# Side-chain substitutions in a nanobody against Sigma-70 region 4

The target was region 4 of Sigma-70 from Paraburkholderia.

Target sequence: MGEFVQARLDDMSAVQADIVRRRFGIGVEPQTYDEIACRTGISREQVRRTEQRALEALRTSERVRAAHDYLDPEP

Starting nanobody, numbered sequentially along the chain: QVQLVESGGGSAQPGGSLRLSCAVSGSISSLAIIGWFRQAPGKQRELVARISKRLGIINYADSVKGRFTISRDNGWNTVYLQSNSLKPEDSAVYYCNVHNYSGDGTSSTNYWGQGTQVTVSS

Co-folded model of the target and the binder:
Amino acid sequence: MGEFVQARLDDMSAVQADIVRRRFGIGVEPQTYDEIACRTGISREQVRRTEQRALEALRTSERVRAAHDYLDPEP
Amino acid sequence: QVQLVESGGGSAQPGGSLRLSCAVSGSISSLAIIGWFRQAPGKQRELVARISKRLGIINYADSVKGRFTISRDNGWNTVYLQSNSLKPEDSAVYYCNVHNYSGDGTSSTNYWGQGTQVTVSS
Repeated sequence: MGEFVQARLDDMSAVQADIVRRRFGIGVEPQTYDEIACRTGISREQVRRTEQRALEALRTSERVRAAHDYLDPEP
Repeated sequence: QVQLVESGGGSAQPGGSLRLSCAVSGSISSLAIIGWFRQAPGKQRELVARISKRLGIINYADSVKGRFTISRDNGWNTVYLQSNSLKPEDSAVYYCNVHNYSGDGTSSTNYWGQGTQVTVSS
């Protein structure tokens, strides 16, 4: 599962991937929207929207659905 | 709000295994990150393993990769740490942690359990 998401991060824009890594503690400590905004210069609202788009793209991927079925087959 | 109770600690021989459990009570966000930290006497608390609820992303400390496995039940009522090939260096108090985001993403709260002792004889 995590390996699949890591591969999808390589397919994202650099900004999307950075935000996802910060929000989920991938190689960095987990950060709030406000902390990301402060550190990156992207507005809090744009951070939130960018995360939402990235998460939706990950959720709809066949590999993410298949990974979820494998790791958590019920329900 | 969120309460965490660790169990499964104890003594092991080098090369042995232990399975730690963290019982999670209360509601956690779909964006929560749940993990295990440990602290040996005189050392700083360090990350061992963590898993994101929403994405299933798992991170391990380099020192435990290939030996430890984090997992959970379907309902996220229990999170586990399967600790194999134990070494004396793994001796520490192990803490369960939940990093929970507010609904609007502006803040977060860390919840900690009381810890469970793991002792690997030298």

No experiment stands behind the structures or binding outcomes below; all are computed predictions.

## Candidate 1: S52A and T106R

In the binder's CDR2, Ser52 rested against target Phe24, while Thr106 in CDR3 only grazed target Thr32, Asp34 and Arg44. With S52A and T106R in place, predicted binding was much better, and this candidate became the incumbent.

Ala52 kept the Phe24 contact, and Arg106 formed a salt bridge with target Asp34, although it also lay against the like-charged Arg44. Binder Arg50 gained a hydrogen bond to the backbone of target Gly25. A methyl group plausibly suited the aromatic ring, and a long cation the carboxylate, but their contributions could not be separated.

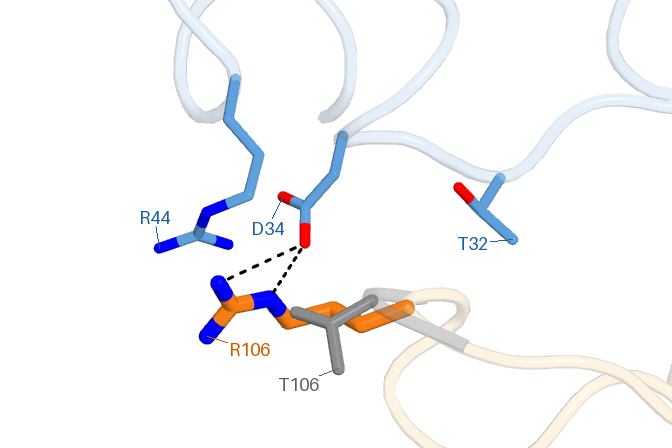
T106R beside target Thr32, Asp34 and Arg44, with the old side chain gray, the new one orange and target residues blue. Each close-up shows one of several predicted models, with close polar atoms joined by dashes; some don't hold up in repeat predictions, and the text doesn't count them.

## Candidate 2: L55V and D104P

The binder's Leu55, in CDR2, lay against the target's own Leu55 and Arg59, both helical residues. Binder Asp104, in CDR3, brushed target Tyr33. Once L55V and D104P were introduced, the binder was predicted to hold far more loosely, and the incumbent stayed.

No reliable pose emerged. Valine's shorter reach or proline's restriction of the backbone could have been responsible.

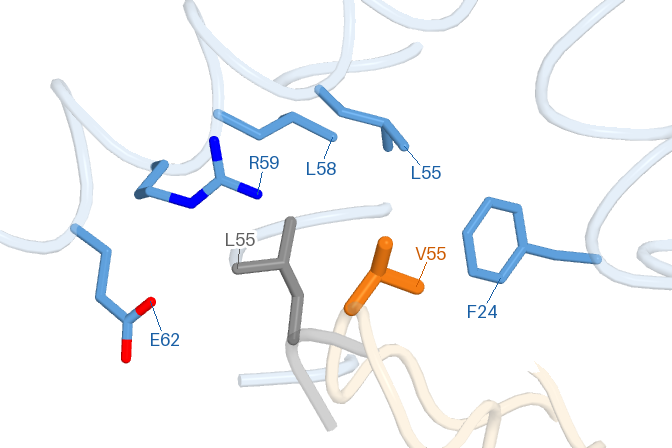
L55V near target Leu55, Leu58 and Arg59, with the variant laid onto the earlier design's pose.

## Candidate 3: L55F and S108M

L55F put an aromatic ring at the same contact with target Leu55 and Arg59, and S108M lengthened a CDR3 residue that skimmed target Thr32. The modelled interaction suffered badly, and both were discarded.

The binder could not be placed with confidence. Phenylalanine may have been the wrong shape for the leucine's site, though methionine could have shared the blame.

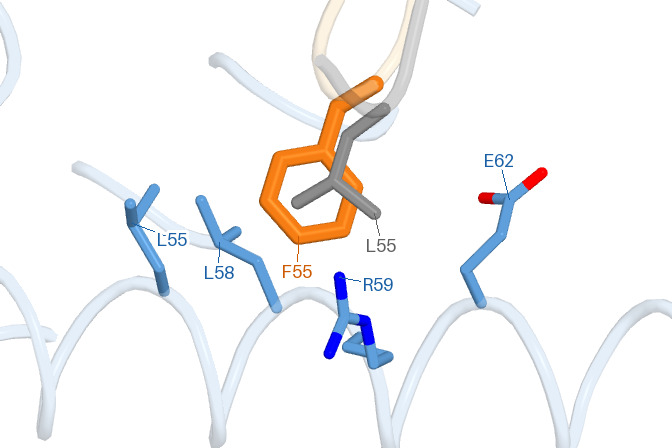
L55F with target Leu55, Leu58, Arg59 and Glu62.

## Candidate 4: R54I and D104L

Binder Arg54, in CDR2, formed a salt bridge with target Glu51 and leaned on target Leu55; binder Asp104 had only its slight contact with Tyr33. R54I and D104L left a far weaker predicted binder, and neither was kept.

There was no dependable pose to inspect. Isoleucine cannot pair with a carboxylate, which offered one explanation, but CDR3 had lost a charge as well.

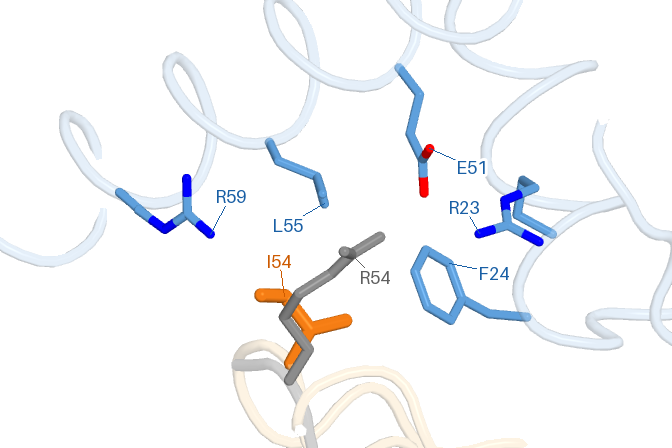
R54I among target Arg23, Phe24, Glu51 and Leu55.

## Candidate 5: A52M and I57F

Two CDR2 residues were enlarged: Ala52, which touched target Phe24, and Ile57, which touched Val5 and Phe24. The prediction for A52M with I57F was impaired binding, so the incumbent remained.

Met52 still met Phe24, but Phe57 now lay against target Val5 and Leu58. The pose shifted, binder Ile58 reached target Met1, and the two Leu55 side chains parted. The added bulk probably displaced CDR2, even though both new residues were hydrophobic.

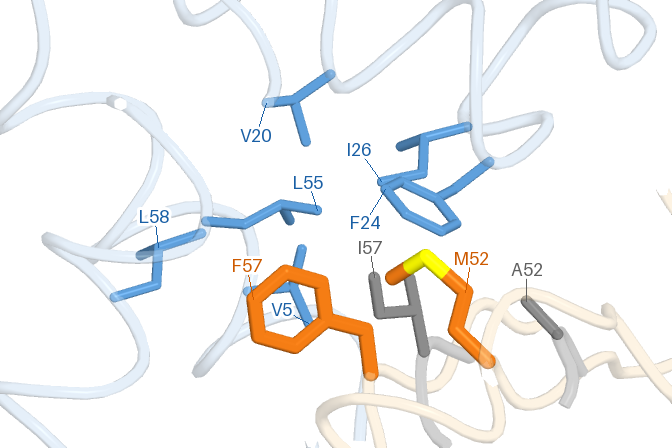
I57F and A52M near target Val5, Phe24 and Leu58.

## Candidate 6: A52I and S107L

Binder Ala52 sat against target Phe24, and Ser107 in CDR3 made glancing contact with target Thr32. With A52I and S107L, expected binding was much worse, and the pair was dropped.

No trustworthy pose was found. Together with the methionine variant, this suggested little room at position 52, although neither substitution there was tested alone.

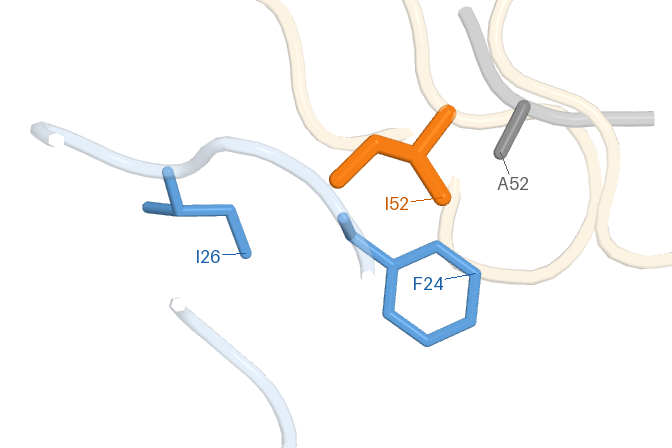
A52I beside target Phe24 and Ile26.

## Candidate 7: G56H

Binder Gly56, in CDR2, scarcely reached target Gly2. Once G56H was made, the binder was predicted to bind more tightly, and it became the incumbent.

His56 itself only brushed target Met1. Elsewhere, binder Leu55 gained contact with target Leu58 and the backbone of binder Gly105 hydrogen-bonded to target Arg23, while binder Arg54 left target Leu55. The benefit may have been indirect, since replacing glycine restricts a loop's conformations.

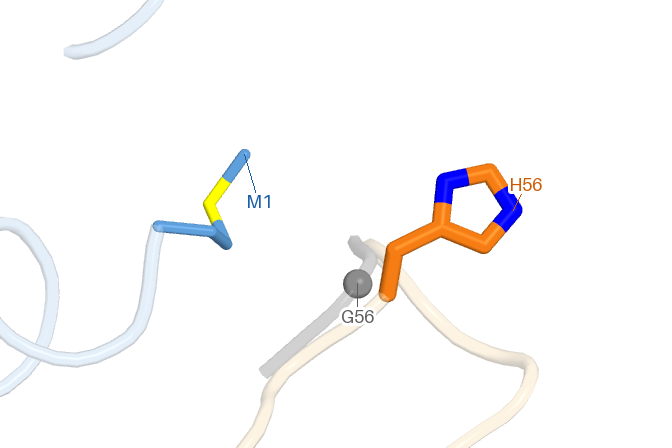
G56H next to target Met1.

## Candidate 8: S108R

Binder Ser108 lay at the fringe of the interface, just touching target Thr32. The predicted interaction suffered with S108R, which was not retained.

Yet Arg108 hydrogen-bonded to the backbone of target Pro30, lay against Thr32 and formed a salt bridge with Glu35. These contacts did not explain the result. In general, new polar contacts need not repay the cost of desolvating and ordering a long side chain.

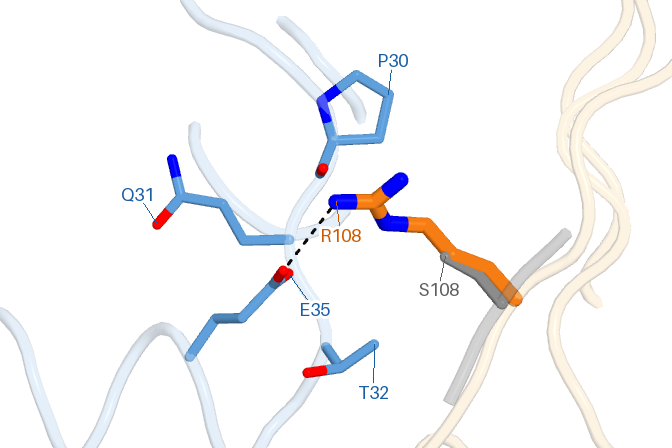
S108R with target Pro30, Gln31, Thr32 and Glu35.

## Candidate 9: I57S and H99M

Binder Ile57 contacted target Val5 and Phe24, and His99 in CDR3 rested on target Pro30. I57S and H99M left an about equally good binder in the prediction, and the incumbent was unchanged.

In a shifted pose, Ser57 met target Ile26 and Met99 stayed on Pro30. Binder Leu55 traded target Leu55 and Leu58 for Val5. Binder Arg50 lost its hydrogen bond to Gly25, while binder Leu31 reached Phe24 and Arg54 paired with Glu62. Gains and losses apparently balanced.

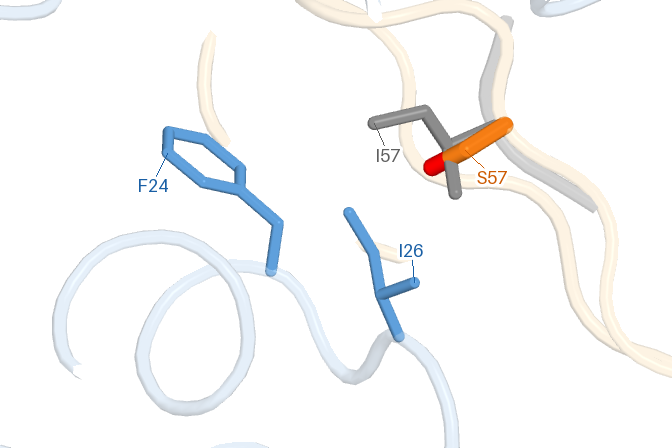
I57S near target Phe24 and Ile26, with the old binder laid onto the new pose.

## Candidate 10: Y101T and S107Q

Binder Tyr101, in CDR3, lay across target Arg23, Gln31 and Thr32 and hydrogen-bonded to the backbones of the first two. Binder Ser107 grazed Thr32. The model indicated severely impaired binding for Y101T with S107Q, and both were set aside.

The pose was too uncertain to interpret. Threonine could hardly cover the surface that the ring had, making it the likelier cause, though not an isolated one.

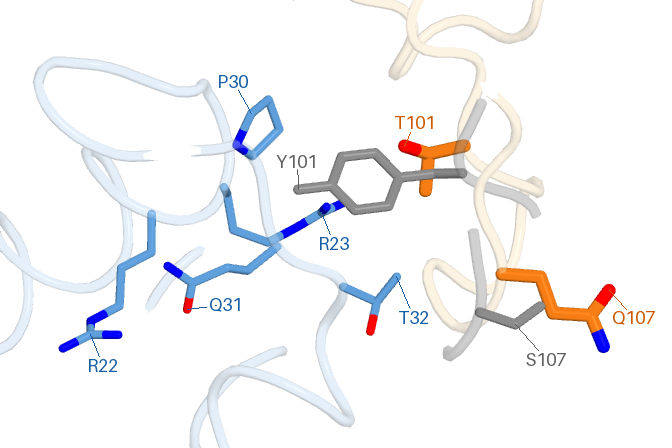
Y101T and S107Q near target Arg23, Pro30, Gln31 and Thr32.

## Candidate 11: R106Q

Binder Arg106 bridged to target Asp34 while lying against the positively charged Arg44. With R106Q in place, predicted binding was worse, so arginine stayed.

Gln106 hydrogen-bonded to Arg44 but lost the salt bridge, and the contact between the two Leu55 residues also disappeared. This single substitution suggested that pairing with Asp34 outweighed the repulsion from Arg44.

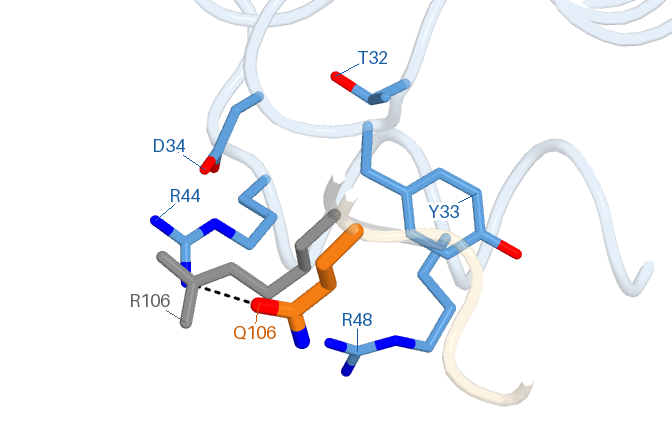
R106Q with target Thr32, Asp34 and Arg44.

## Candidate 12: Y101F and S108A

Each substitution removed a hydroxyl from CDR3: one from Tyr101, which hydrogen-bonded to the backbones of target Arg23 and Gln31, and one from Ser108, beside Thr32. Once Y101F and S108A were introduced, modelled binding was tighter, and this became the incumbent.

Phe101 gave up the hydrogen bonds but kept contact with Arg23, Gln31 and Thr32 and added Pro30. Ala108 still only skimmed Thr32, and binder Arg54 regained target Leu55. The ring's coverage seemed to matter more than its hydroxyl, though either substitution might have supplied the gain.

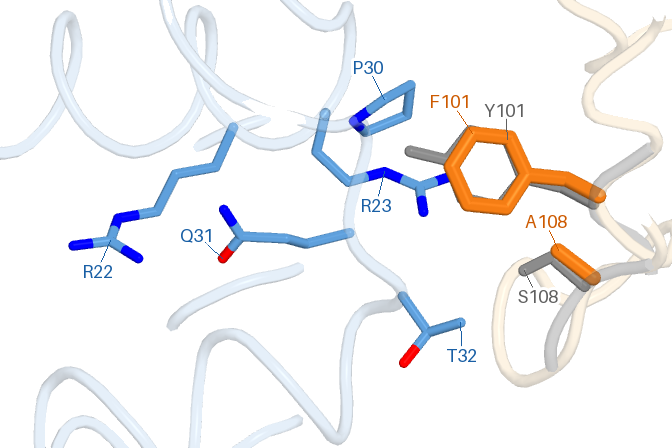
Y101F and S108A near target Arg23, Pro30, Gln31 and Thr32.

## Candidate 13: L55G and F101Y

L55G removed the binder side chain lying against target Leu55 and Arg59, while F101Y restored the hydroxyl to the ring covering target Arg23 and Pro30 through Thr32. The computed interaction suffered, and the incumbent stood.

Gly55 made no lasting contact, and binder Arg54 lost target Phe24. Tyr101 recovered its hydrogen bonds but left Pro30. New contacts from binder Lys65 to target Glu3 and Arg106 to Asp34 evidently did not compensate. Either substitution could have contributed.

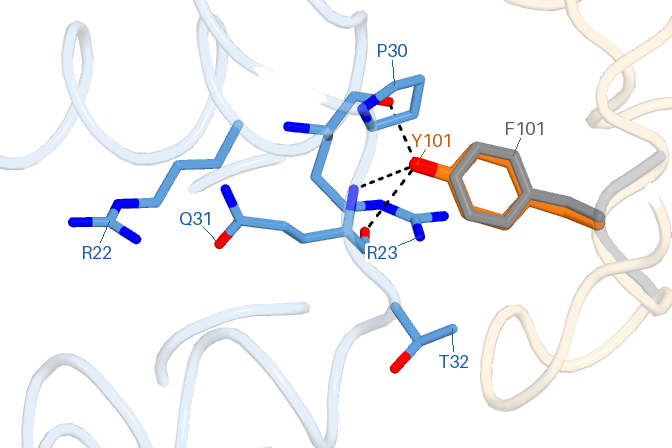
F101Y beside target Arg23, Pro30, Gln31 and Thr32.

## Candidate 14: I33T and N59T

Binder Ile33, in CDR1, spanned target Phe24 and Pro30. Asn59, in CDR2, hydrogen-bonded to the backbone of target Gly25 and touched Ile26. I33T and N59T left a much weaker predicted binder and were rejected.

Thr33 kept only Phe24, and Thr59 made little contact with Gly25 or Ile26. Binder Arg54 lost its salt bridge to Glu51, and binder Leu55 exchanged target Leu55 for Val5. The threonines were probably too short to hold this target loop.

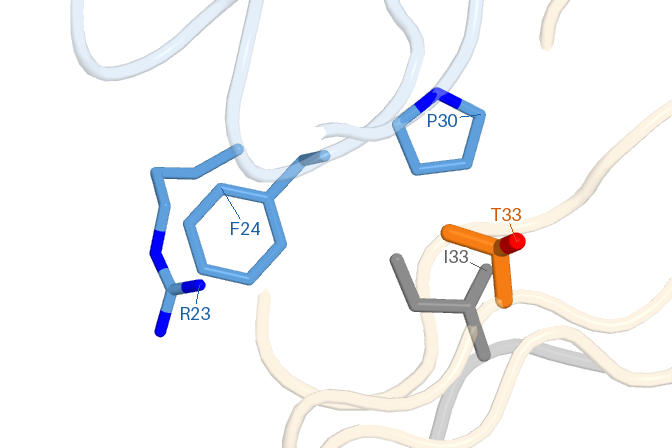
I33T with target Arg23, Phe24 and Pro30.

## Candidate 15: L55Q

This candidate changed only binder Leu55, the partner of target Leu55 and Arg59, to a polar residue of similar size. The prediction for L55Q was greatly impaired binding, and leucine was kept.

The pose moved, placing Gln55 against target Phe24 and Leu55. Binder Arg54 lost both Phe24 and its salt bridge with Glu51. An amide likely suited this hydrophobic patch poorly and unsettled its neighbor.

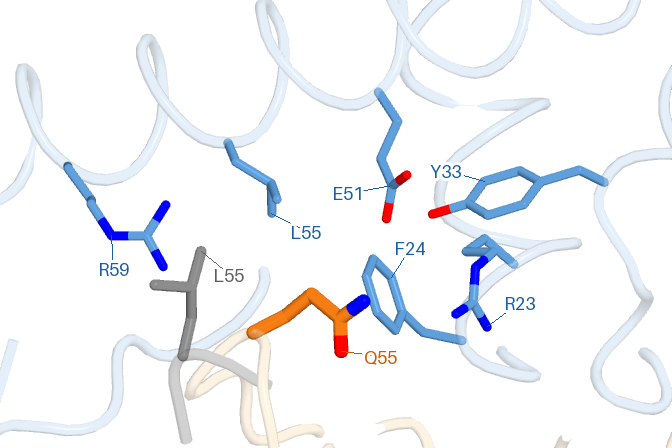
L55Q near target Phe24, Glu51, Leu55 and Arg59, with the old binder laid onto the new pose.

## Candidate 16: F101Y and G105D

Binder Phe101 covered target Arg23 and Pro30 through Thr32, and the backbone of Gly105 in CDR3 hydrogen-bonded to target Arg23 and to the backbone of Tyr33. With F101Y and G105D, expected binding was far worse, and neither was carried forward.

Tyr101 again exchanged Pro30 for its hydrogen bonds. Asp105 formed a salt bridge with Arg23 and touched Tyr33, but both of glycine's backbone bonds vanished. Binder Asp104 gained a backbone bond to Arg44, while Arg54 left target Leu55. Since tyrosine had served in earlier incumbents, suspicion fell mainly on the loss of glycine.

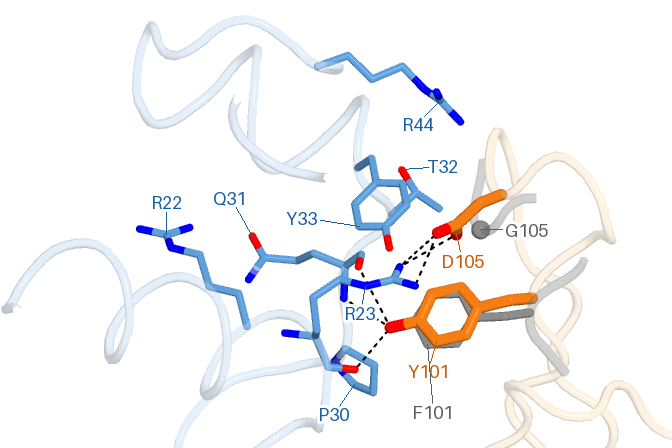
F101Y and G105D near target Arg23, Gln31, Thr32 and Tyr33.

## Candidate 17: L55Y

L55Y placed a phenol ring where the binder's leucine met target Leu55 and Arg59. Once it was introduced, predicted binding was far looser, and the incumbent remained.

Tyr55 kept both partners, but binder Arg54 again lost Phe24 and the Glu51 salt bridge. With smaller, polar and aromatic replacements all faring poorly, leucine's particular shape appeared to matter, perhaps partly by positioning Arg54.

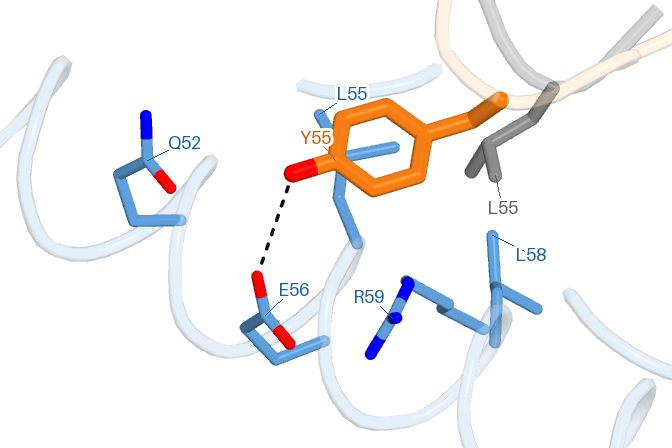
L55Y with target Leu55, Leu58 and Arg59.

## Candidate 18: R50M

Binder Arg50, in CDR2, formed a salt bridge with target Glu29, hydrogen-bonded to the backbone of Gly25, and lay against Gly25 and Pro30. The modelled interaction suffered with R50M, which was not adopted.

Met50 lost all of these contacts and merely brushed Phe24. Methionine offered length without charge or a side-chain hydrogen-bond donor, which this loop apparently needed.

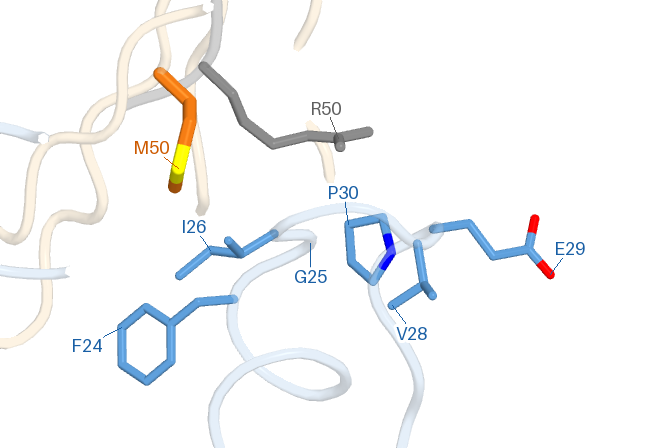
R50M near target Phe24, Gly25, Glu29 and Pro30.

## The best design and what the target favors

Candidate 12 was best overall, carrying S52A, G56H, Y101F, T106R and S108A. It was predicted to bind far better than the starting nanobody, with moderate confidence in the modelled interface.

Final sequence: QVQLVESGGGSAQPGGSLRLSCAVSGSISSLAIIGWFRQAPGKQRELVARIAKRLHIINYADSVKGRFTISRDNGWNTVYLQSNSLKPEDSAVYYCNVHNFSGDGRSATNYWGQGTQVTVSS

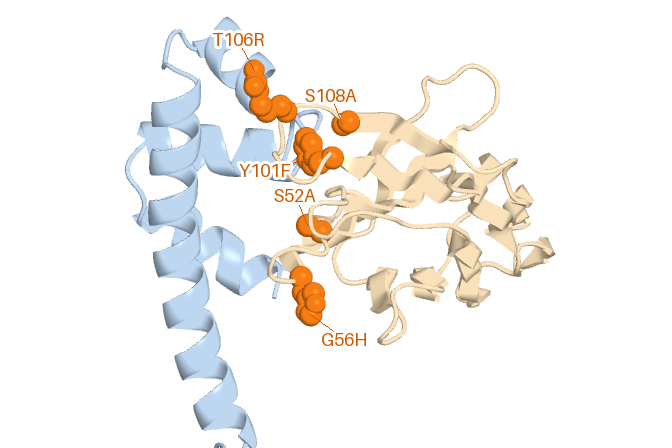
The whole final complex, with the target pale blue, the binder pale orange and side chains that differ from the start as orange spheres.

The predictions favored closely fitted hydrophobic side chains: binder Ala52 against target Phe24, Ile33 across Phe24 and Pro30, Leu55 against target Leu55 and Arg59, and an aromatic ring at 101 over Arg23 and Pro30 through Thr32. Binder Ile57 and His99 could be replaced together at little predicted cost, and histidine was preferred to glycine at 56.

They also favored three binder arginines paired with target carboxylates: Arg50 with Glu29, Arg54 with Glu51 and Arg106 with Asp34. Hydrogen bonds to the target's backbone completed the interface, from Arg50 and Asn59 to Gly25 and from Gly105 to Tyr33.

The predictions argued against replacing binder Leu55, neutralizing those arginines or placing arginine at 108. On the less direct evidence of paired substitutions, they also disfavored bulk at 52 and 57, shorter side chains at 33, 59 and 101, and giving up Gly105 for an extra salt bridge.